User: The target is an alkyl sulfatase C-terminal domain-containing protein from Paraglaciecola, and the chain shown may be only one domain of it. Target sequence: MKRASFISIDDEDVDLILSFALEDEALGVRSLILMRTPKFESLVIEEERGVRVSLEGQETDEEDSMLVRVTLSSKDIEIATMTGIYKVDLSKVGKAELDSVYPFLQKMNFDNKFEISHA
The binder is a nanobody. Starting sequence: QVQLQESGGGLVQPGGSLRLSCAASGSISNIRPLGWYRQDPGKGRELVALIFRVQFTLYAGSVKGRFTISRDNAKNTVYLEMSSLKPEDTAVYYCNAIIRRGSRGEVEFWGQGTQVTVSS

Folding the sequences together gives this model.
Amino acid sequence: MKRASFISIDDEDVDLILSFALEDEALGVRSLILMRTPKFESLVIEEERGVRVSLEGQETDEEDSMLVRVTLSSKDIEIATMTGIYKVDLSKVGKAELDSVYPFLQKMNFDNKFEISHA
Amino acid sequence: QVQLQESGGGLVQPGGSLRLSCAASGSISNIRPLGWYRQDPGKGRELVALIFRVQFTLYAGSVKGRFTISRDNAKNTVYLEMSSLKPEDTAVYYCNAIIRRGSRGEVEFWGQGTQVTVSS
Repeated sequence: MKRASFISIDDEDVDLILSFALEDEALGVRSLILMRTPKFESLVIEEERGVRVSLEGQETDEEDSMLVRVTLSSKDIEIATMTGIYKVDLSKVGKAELDSVYPFLQKMNFDNKFEISHA
Repeated sequence: QVQLQESGGGLVQPGGSLRLSCAASGSISNIRPLGWYRQDPGKGRELVALIFRVQFTLYAGSVKGRFTISRDNAKNTVYLEMSSLKPEDTAVYYCNAIIRRGSRGEVEFWGQGTQVTVSS
């Protein structure tokens, strides 16, 4: 389980972004990014609409990088995609940042493209 | 304040390939999205592909699996690699960038366009 040093939220007309700055032994920090682009989704097929998940420095983006489920607890978050699962330790993340995560996930999920669960 | 210049268009036979380039006058590292649109005469511009970050791309259904958008931040260049070209891909292709200006919202920049013609 990788630990997040902080999180970042971008709530813009062009894109909605939730980022986790993951501690990395080699790079210091790697970004796990959840992104959605509602403004442009009407221009693509239904199967490609939703939240995409990427880890900075990974290989080519794939269709099965789509978010399927988020499980949120007081100390961590599990991010399940079509191809894998990311488990993130939130113990270093400040309270104000943590309090913003669930409402932002609900905003990203305005049409129920993924499941949000509490652990 | 970003100037975009497309190149790489031309005439190609059905089933052929082309690579379009879009050179930017400044850094593209913080620009998202960058994209390609295309336009038939008498119609509006339609989305072809967008790239937000290296691994975050969107494609129009008609080109998915045949076209690949990429960006080279070091060269300030966006590419569109087109394969399995069809006559219906014939259009003027435009490069696009959206730049955020804080509280002033977003500003769009367009290139001049490059013609792609797919004909037997």
What does the site look like, and how does the starting design sit on it?

Model: The site has a greasy patch, with target residues Ile33, Met35, Phe40, Leu43 and Val44. Acidic residues Asp10, Glu12 and Asp15 line one side of it, and Glu48 and Glu62 lie elsewhere at the site. Target Lys39, Arg36 and Arg52 add positive charge. In the starting design, binder Leu47, Leu50, Phe52 and Phe56 cover greasy surface, while binder Arg32, Lys64 and Glu106 pair with opposite charges. Everything said here about structure and binding is computed; none of it has been measured in a laboratory. Binder residues are numbered straight along the chain, not by an antibody scheme.

User: The starting design is the incumbent, then. Take Arg32Lys+Leu58Phe+Arg100Asn. Arg32, in CDR1, forms salt bridges with target Asp10 and Asp15; Leu58, in CDR2, makes only light contact around target Phe40 and Val44; Arg100, in CDR3, lies against target Glu12. Pick the right word for this variant's predicted binding: stronger or weaker?

Model: Weaker, by prediction, so the incumbent stays. The model finds no reliable placement for the variant, which leaves no new contacts to read. Lysine keeps the positive charge at 32, so lost charge there is not the answer, and the contacts don't show which mutation is to blame.

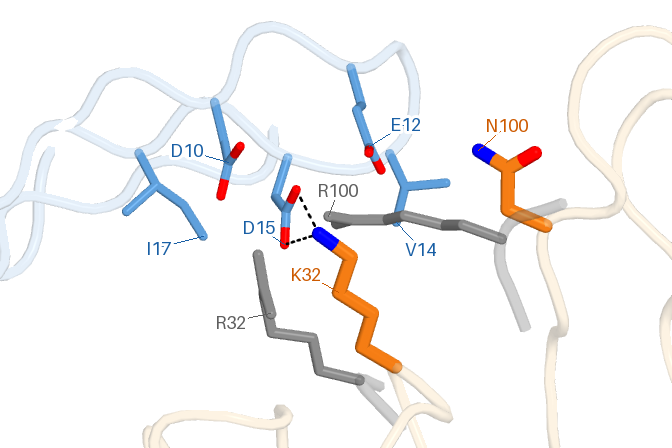
Arg32Lys and Arg100Asn in close-up, with the old side chains gray, the new ones orange and target residues, including Asp10, Glu12 and Asp15, blue. Each close-up shows one of several predicted models, with close polar atoms joined by dashes; only those that persist from model to model count as bonds in the text.

User: Next, Pro33Thr+Phe56Leu+Arg100Gln. Pro33 in CDR1 rests on target Val14 and Phe40. Phe56 in CDR2 covers target Ile33, Met35, Arg52 and Ser54, and Arg100 still lies against Glu12. So if I introduce all three, does predicted binding go down?

Model: Yes, it is predicted to drop, and the incumbent is unchanged. The variant's pose is too uncertain to give contacts. One likely factor is size: leucine is smaller than phenylalanine and would cover less of the greasy surface under position 56. The other two mutations could also contribute.

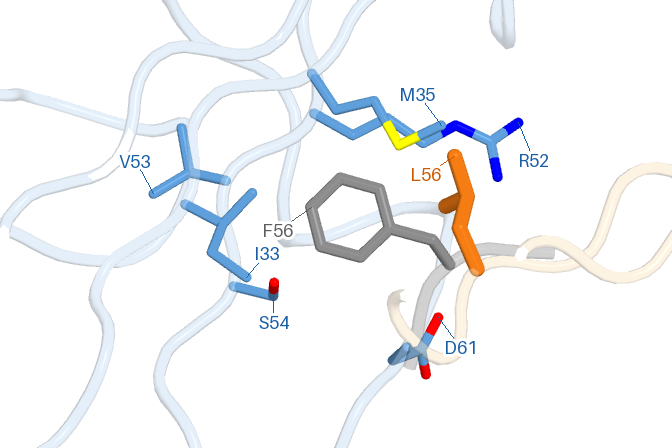
Phe56Leu in close-up, with target residues Ile33, Met35, Arg52 and Ser54 among those drawn.

User: True or false: Thr57Asp+Glu106Ile would boost the binder's predicted affinity for the target? Thr57, in CDR2, uses its backbone to hydrogen-bond target Arg52. Glu106, in CDR3, has a salt bridge with target Lys39, a side-chain hydrogen bond to the backbone of target Val14, and an awkward like-charged neighbour in target Asp13.

Model: False; predicted affinity goes down, and the starting design remains the incumbent. No trustworthy interface emerges for the variant. Isoleucine has no charge to offer Lys39, which may explain part of the loss, though Thr57Asp came along with it.

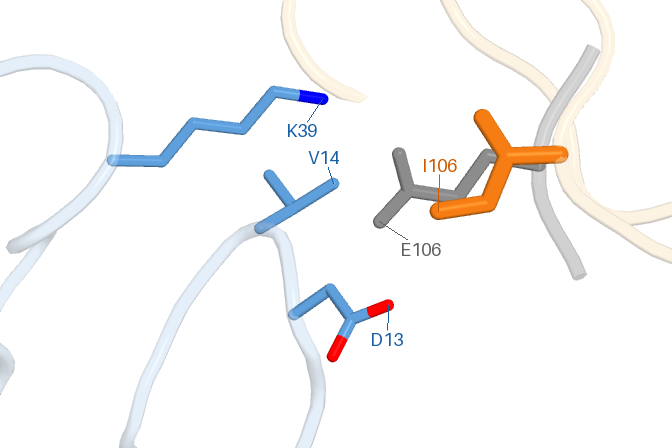
Glu106Ile in close-up, the variant laid onto the earlier design's pose, with target residues Asp13, Val14 and Lys39.

User: Should Gln55Gly+Ile98Phe+Glu106Tyr be considered a gain-of-binding variant? The side chain of Gln55, in CDR2, hydrogen-bonds the backbone of target Gln58 and also touches target Asp61. Ile98, in CDR3, only grazes target Val14 and Phe40. Glu106 has the contacts already described.

Model: No, it is predicted to lose binding, and none of the three mutations is kept. The variant has no dependable pose. Glycine has no side chain with which to replace the Gln55 contacts, a plausible cost, but the three changes can't be separated here.

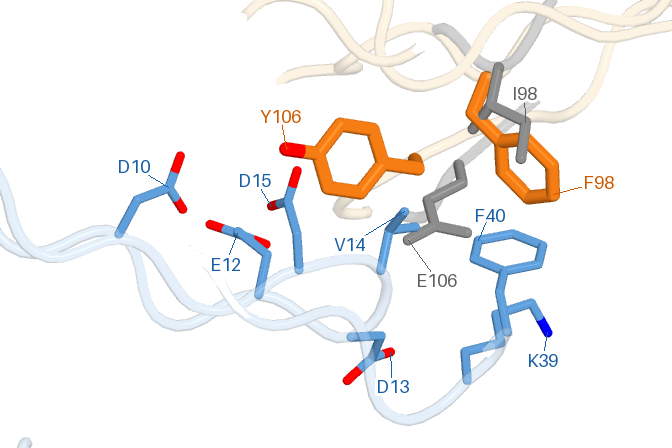
Ile98Phe and Glu106Tyr in close-up, with target residues including Val14, Lys39 and Phe40.

User: Comment on whether Tyr59Ile+Glu106Ile favours or disfavours binding to the target. Tyr59, at the end of CDR2, has only slight contact with target Val44 and Glu48, while Glu106 holds Lys39 and the backbone of Val14.

Model: It is predicted to disfavour binding, so the incumbent stands. Once more the modelled complex is too unsure to list contacts. The loss of negative charge facing Lys39 is again a reasonable suspect, since Tyr59 had little contact to lose, but the pair was not split.

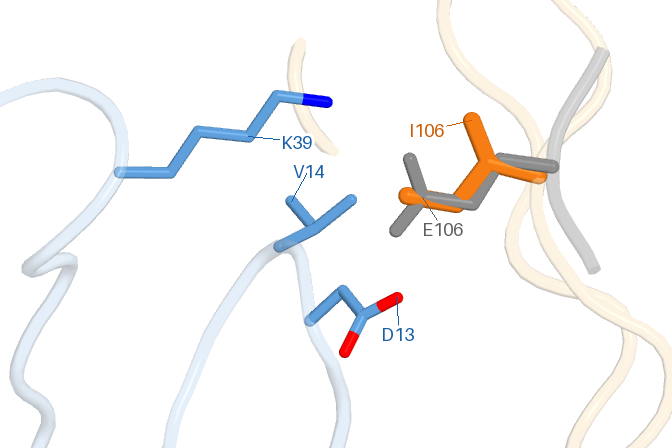
Glu106Ile in close-up, the variant laid onto the earlier design's pose, with target residues Asp13, Val14 and Lys39.

User: Now Phe52Leu+Gln55Asp+Glu106Tyr. Phe52, in CDR2, covers target Met35, Thr37 and Phe40; Gln55 reaches Gln58 and Asp61; Glu106 pairs with Lys39. Stronger or weaker, as predicted?

Model: Weaker, the model expects, and the incumbent is kept. The variant can't be placed with confidence. Aspartate at 55 would put a negative charge near target Asp61, where like charges should repel. That is only one candidate among three mutations.

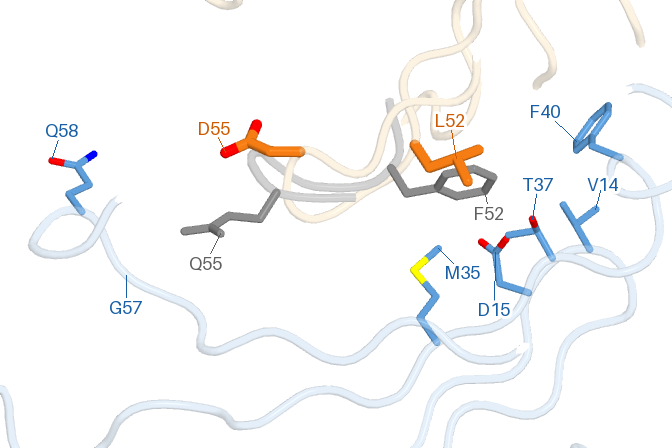
Phe52Leu and Gln55Asp in close-up, with target residues including Met35, Phe40 and Gln58.

User: So if I introduce Phe56Gln+Glu106Phe, does predicted binding go down? Phe56 sits over Ile33 and Met35 and beside Arg52 and Ser54, and Glu106 still bonds with Lys39 and Val14.

Model: Yes, a drop is predicted, and the starting design holds its place. There is no settled pose to compare. Glutamine is polar and suits the greasy Ile33 and Met35 less well than phenylalanine does, which may matter here. Glu106Phe also removes a charge, so the blame stays shared.

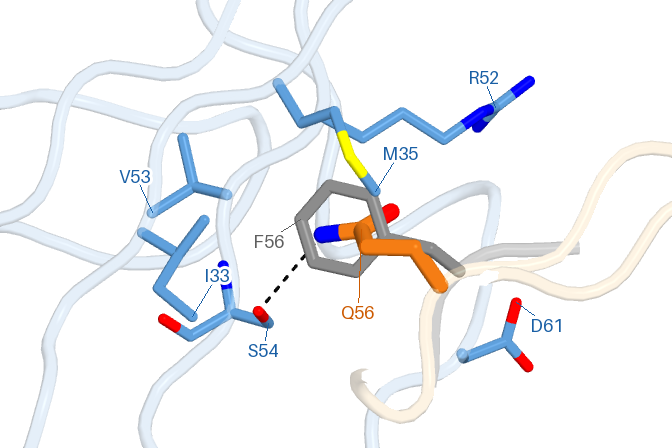
Phe56Gln in close-up, with target residues Ile33, Met35, Arg52 and Ser54 among those drawn.

User: True or false: Phe56Leu+Glu106Arg would raise the predicted affinity? This keeps a greasy side chain at 56, over Ile33 and Met35, but reverses the charge at 106, next to Lys39.

Model: False; affinity is predicted to fall, and the incumbent doesn't change. The model offers no firm contacts for the variant. Arginine carries the same charge as target Lys39, so repulsion probably replaces attraction there, though the smaller leucine may also cost something.

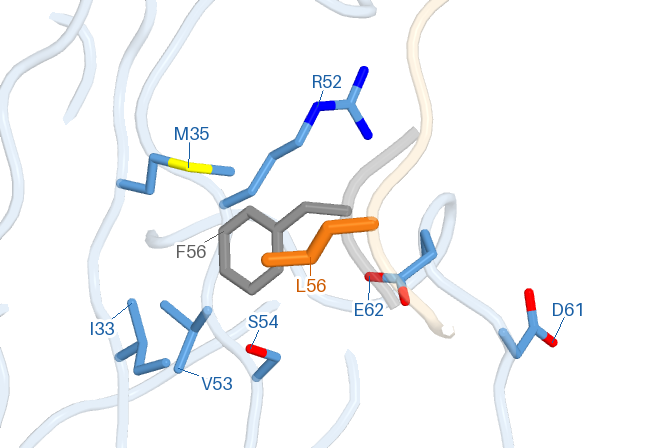
Phe56Leu in close-up, with target residues including Ile33, Met35, Arg52 and Glu62.

User: Is Phe52Leu+Thr57Val+Tyr59Ile a predicted gain-of-binding variant? All three are in CDR2: Phe52 on Met35, Thr37 and Phe40, Thr57 with its backbone bond to Arg52, and Tyr59 lightly touching Val44 and Glu48.

Model: No, it is predicted to lose binding, and the incumbent carries on unaltered. The pose is unreliable, and the contacts don't explain the result. The Thr57 bond comes from the backbone, so a valine side chain need not break it, and leucine at 52 is still greasy.

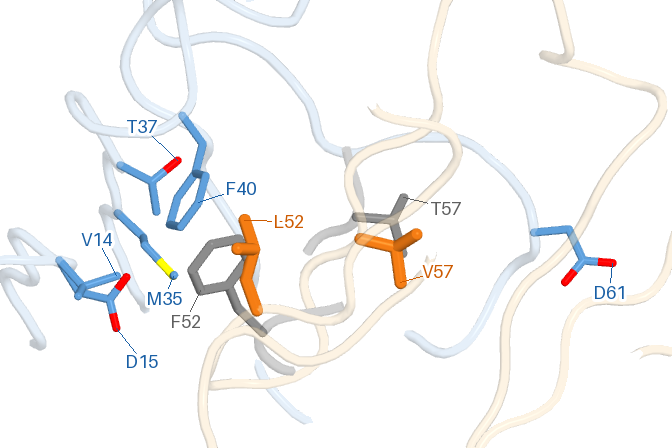
Phe52Leu and Thr57Val in close-up, with target residues including Met35, Thr37 and Phe40.

User: Does Phe52Leu+Gln55Asp+Val107Glu favour or disfavour binding in the predictions? Phe52 and Gln55 have the contacts given before, and Val107, in CDR3, has no steady contact with the target.

Model: It disfavours binding, by prediction, so these mutations are set aside. No clear interface is modelled. Repulsion between Asp55 and target Asp61 would fit this loss too, but Phe52Leu and Val107Glu can't be ruled out.

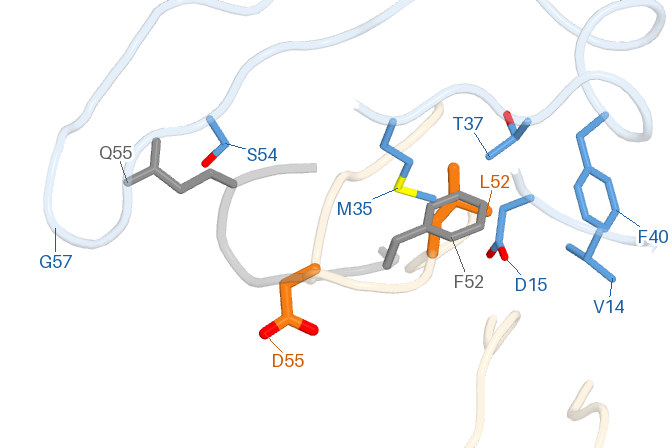
Phe52Leu and Gln55Asp in close-up, with target residues including Met35, Phe40 and Gly57.

User: Pick the word for the predicted binding of Leu50Asp+Phe56Asp: stronger or weaker? Leu50, in CDR2, rests on target Phe40, and Phe56 covers Ile33, Met35, Arg52 and Ser54.

Model: Weaker, as modelled, and the incumbent remains the starting design. The variant's position on the target is left unresolved. Both mutations put a charge where a greasy side chain had met greasy target residues, and burying charge there is likely to be costly.

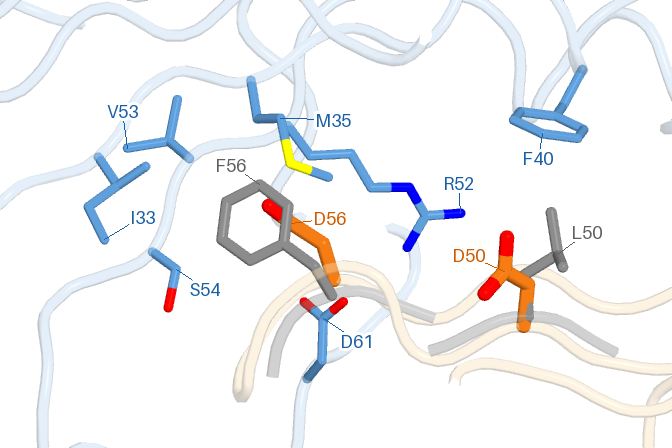
Leu50Asp and Phe56Asp in close-up, the variant laid onto the earlier design's pose, with target residues including Ile33, Met35 and Phe40.

User: So if I introduce Gln55Met+Phe56Asn, does predicted binding go down? Gln55 reaches the backbone of Gln58 through its side chain, and Phe56 fills the surface around Ile33 and Met35.

Model: Yes, predicted binding drops, and the incumbent is retained. No confident contacts can be given for either new side chain. Asparagine is smaller and more polar than phenylalanine, a likely handicap on this greasy surface, although Gln55Met may share in the loss.

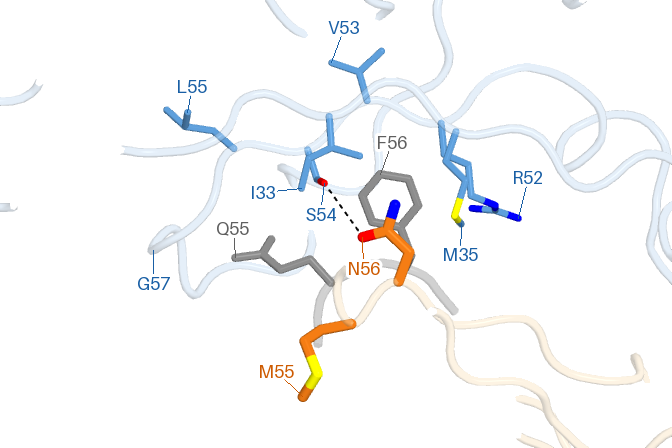
Gln55Met and Phe56Asn in close-up, with target residues including Ile33, Met35 and Arg52.

User: True or false: Pro33Ala+Ile98Phe would boost predicted affinity? Pro33 rests on Val14 and Phe40, and Ile98 only grazes the same two residues.

Model: True, affinity is predicted to go up, and this variant becomes the incumbent, carrying Ala33 and Phe98. Ala33 now only skims Val14, but Phe98 lies firmly against target Val14, Lys39 and Phe40. Binder Val54 gains contact with Ile33, and Leu58 with Phe40. Glu106 loses its salt bridge with Lys39 and comes near target Glu12. The larger aromatic side chain at 98 probably helps, though Pro33Ala came with it, and Ile98Phe was also part of an earlier losing variant.

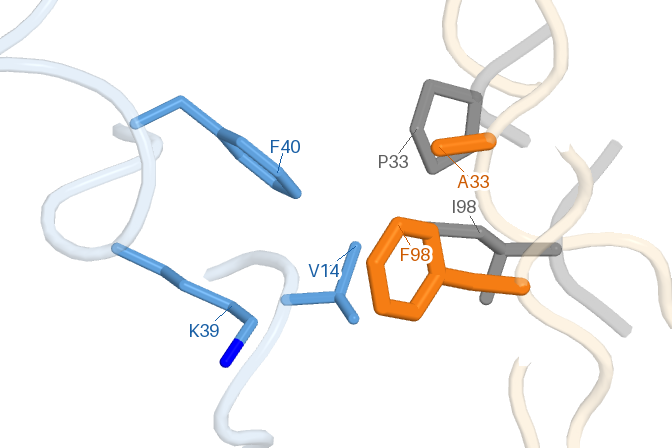
Pro33Ala and Ile98Phe in close-up, with target residues Val14, Lys39 and Phe40.

User: On that new incumbent, try Leu34Met+Phe52Leu+Arg100Leu. Leu34, in CDR1, has no steady target contact; Phe52 touches Val14, Met35, Thr37 and Phe40; Arg100 now has a salt bridge with Glu12. Is this a predicted gain of binding?

Model: Yes, it is predicted to gain binding, so Met34, Leu52 and Leu100 join the incumbent. Leu52 keeps Met35 and Phe40, Met34 still has no steady contact, and Leu100 just brushes Glu12. Elsewhere, binder Arg53 gains a salt bridge with target Asp15, and Ala33 settles on Phe40. Phe98 gives up Val14. The new Arg53 pairing may offset the one lost at 100, but no single mutation can be credited.

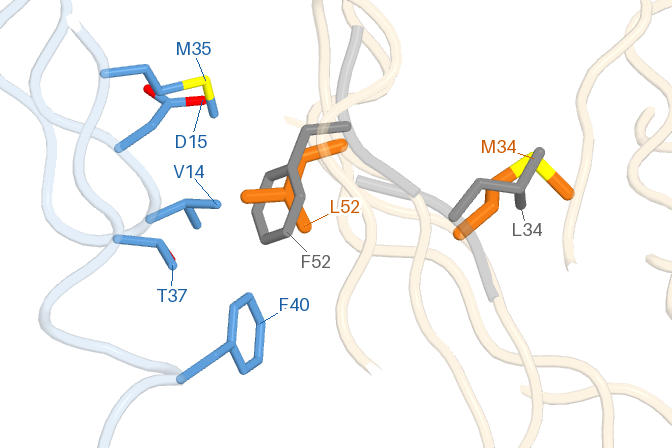
Leu34Met and Phe52Leu in close-up, with target residues including Val14, Met35, Thr37 and Phe40.

User: Does Ile99Val+Glu106Tyr favour or disfavour predicted binding? Ile99, in CDR3, has no steady target contact. Glu106 currently hydrogen-bonds the backbone of Val14 and sits near Asp13, without its earlier salt bridge to Lys39.

Model: It strongly disfavours binding: the predicted loss is large, and the incumbent is untouched. The model can't place the variant reliably. With Ile99 idle, losing the Glu106 contacts to Val14 is the likelier cause, but that remains an inference.

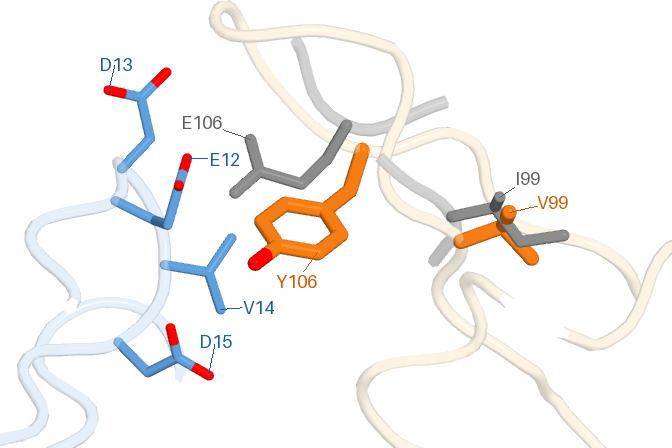
Ile99Val and Glu106Tyr in close-up, with target residues Glu12, Asp13, Val14 and Asp15.

User: Keep those two mutations and add a third: Val54His+Ile99Val+Glu106Tyr. Val54, in CDR2, rests on target Ile33. Stronger or weaker than the incumbent, by prediction?

Model: Weaker, by prediction, so the incumbent holds. This time there is a pose. His54 stays on Ile33, and Tyr106 hydrogen-bonds and packs against Lys39 but no longer holds Val14. Binder Arg32 trades Asp15 for Glu12, and Arg53 also pairs with Glu12. The contacts don't clearly explain the loss; giving up Val14 at position 106 may be part of it.

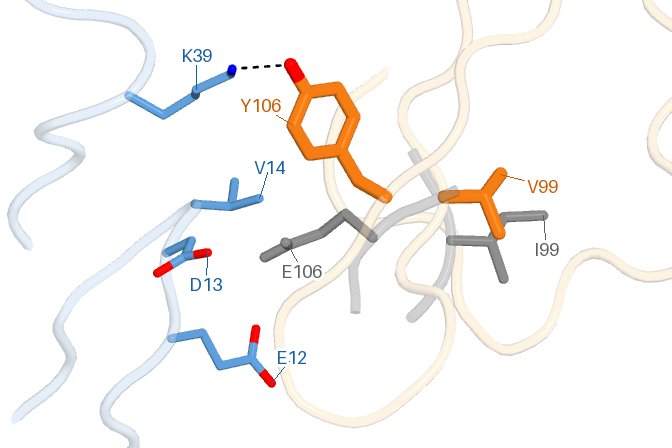
Ile99Val and Glu106Tyr in close-up, with target residues Glu12, Asp13, Val14 and Lys39.

User: So if I introduce Val54His+Ser103Ile+Arg104Asn into the incumbent, does predicted binding go down? Val54 touches Ile33, while Ser103 and Arg104, both in CDR3, have no steady target contact.

Model: No, it is predicted to go up, and all three mutations are carried forward. His54 now reaches target Ile17, Ile33 and Met35. Ile103 and Asn104 still have no steady contact. Phe98 regains Val14 while Glu106 stops packing on it. The larger aromatic ring at 54 probably covers more greasy surface, though the two CDR3 mutations can't be excluded.

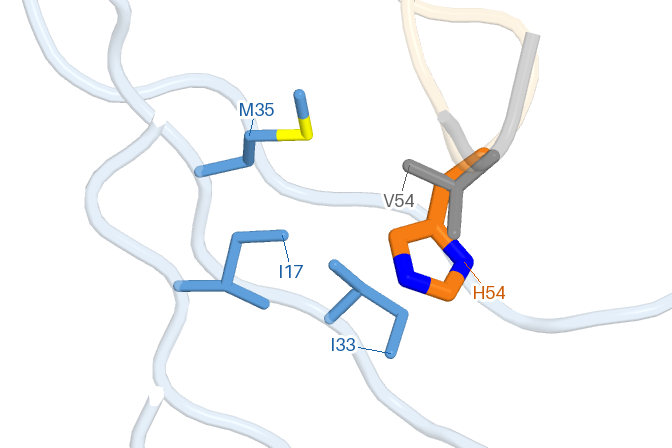
Val54His in close-up, with target residues Ile17, Ile33 and Met35.

User: Which design is best overall, and how does it compare with the start?

Model: It is this last variant, predicted to bind far better than the starting design. It carries Pro33Ala, Leu34Met, Phe52Leu, Val54His, Ile98Phe, Arg100Leu, Ser103Ile and Arg104Asn. In its modelled interface, Glu106 again has its salt bridge with target Lys39. Final sequence: QVQLQESGGGLVQPGGSLRLSCAASGSISNIRAMGWYRQDPGKGRELVALILRHQFTLYAGSVKGRFTISRDNAKNTVYLEMSSLKPEDTAVYYCNAFILRGINGEVEFWGQGTQVTVSS

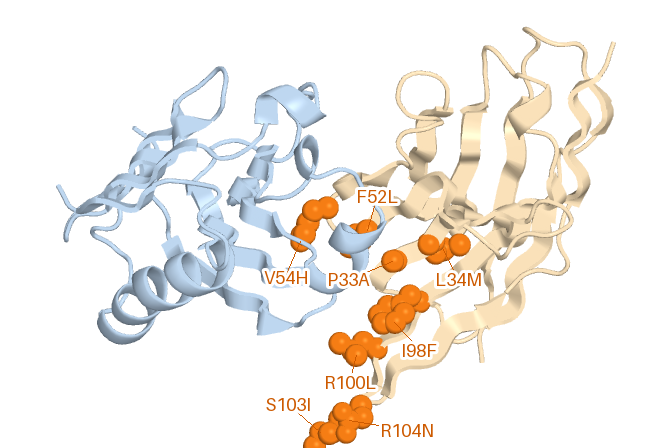
The whole final complex, with the target pale blue, the binder pale orange and the side chains that differ from the start shown as orange spheres.

User: What does this target want from a binder?

Model: The predictions favor greasy side chains over the central patch. Phe56 is the steadiest lesson: leucine, glutamine, aspartate and asparagine there all came in losing variants, though never alone. Leu50 suits target Phe40, and aspartate there was part of a loss. Position 98 seems to like phenylalanine and position 54 histidine, but each did well only in some combinations. Leucine at 52 lost three times before joining a gain, so its value appears to depend on its surroundings.

Charge should be matched. Arg32 and Arg53 face acidic Asp10 and Asp15, and Lys64 faces Glu48 and Glu62; Arg53 and Lys64 were never varied. Keeping glutamate at 106 is favored, near Lys39 and Val14, since isoleucine, tyrosine, phenylalanine and arginine all came in losing variants. Position 100 is less clear: asparagine and glutamine came with losses, leucine with a gain.

What to avoid, as far as the predictions go, is polar or charged side chains at 50 and 56, positive charge at 106 and negative charge at 55 near Asp61. Gln55 is best left alone for now, as glycine, aspartate and methionine all came with losses. Most mutations were tested together, so these remain leanings, and single changes would be the way to firm them up.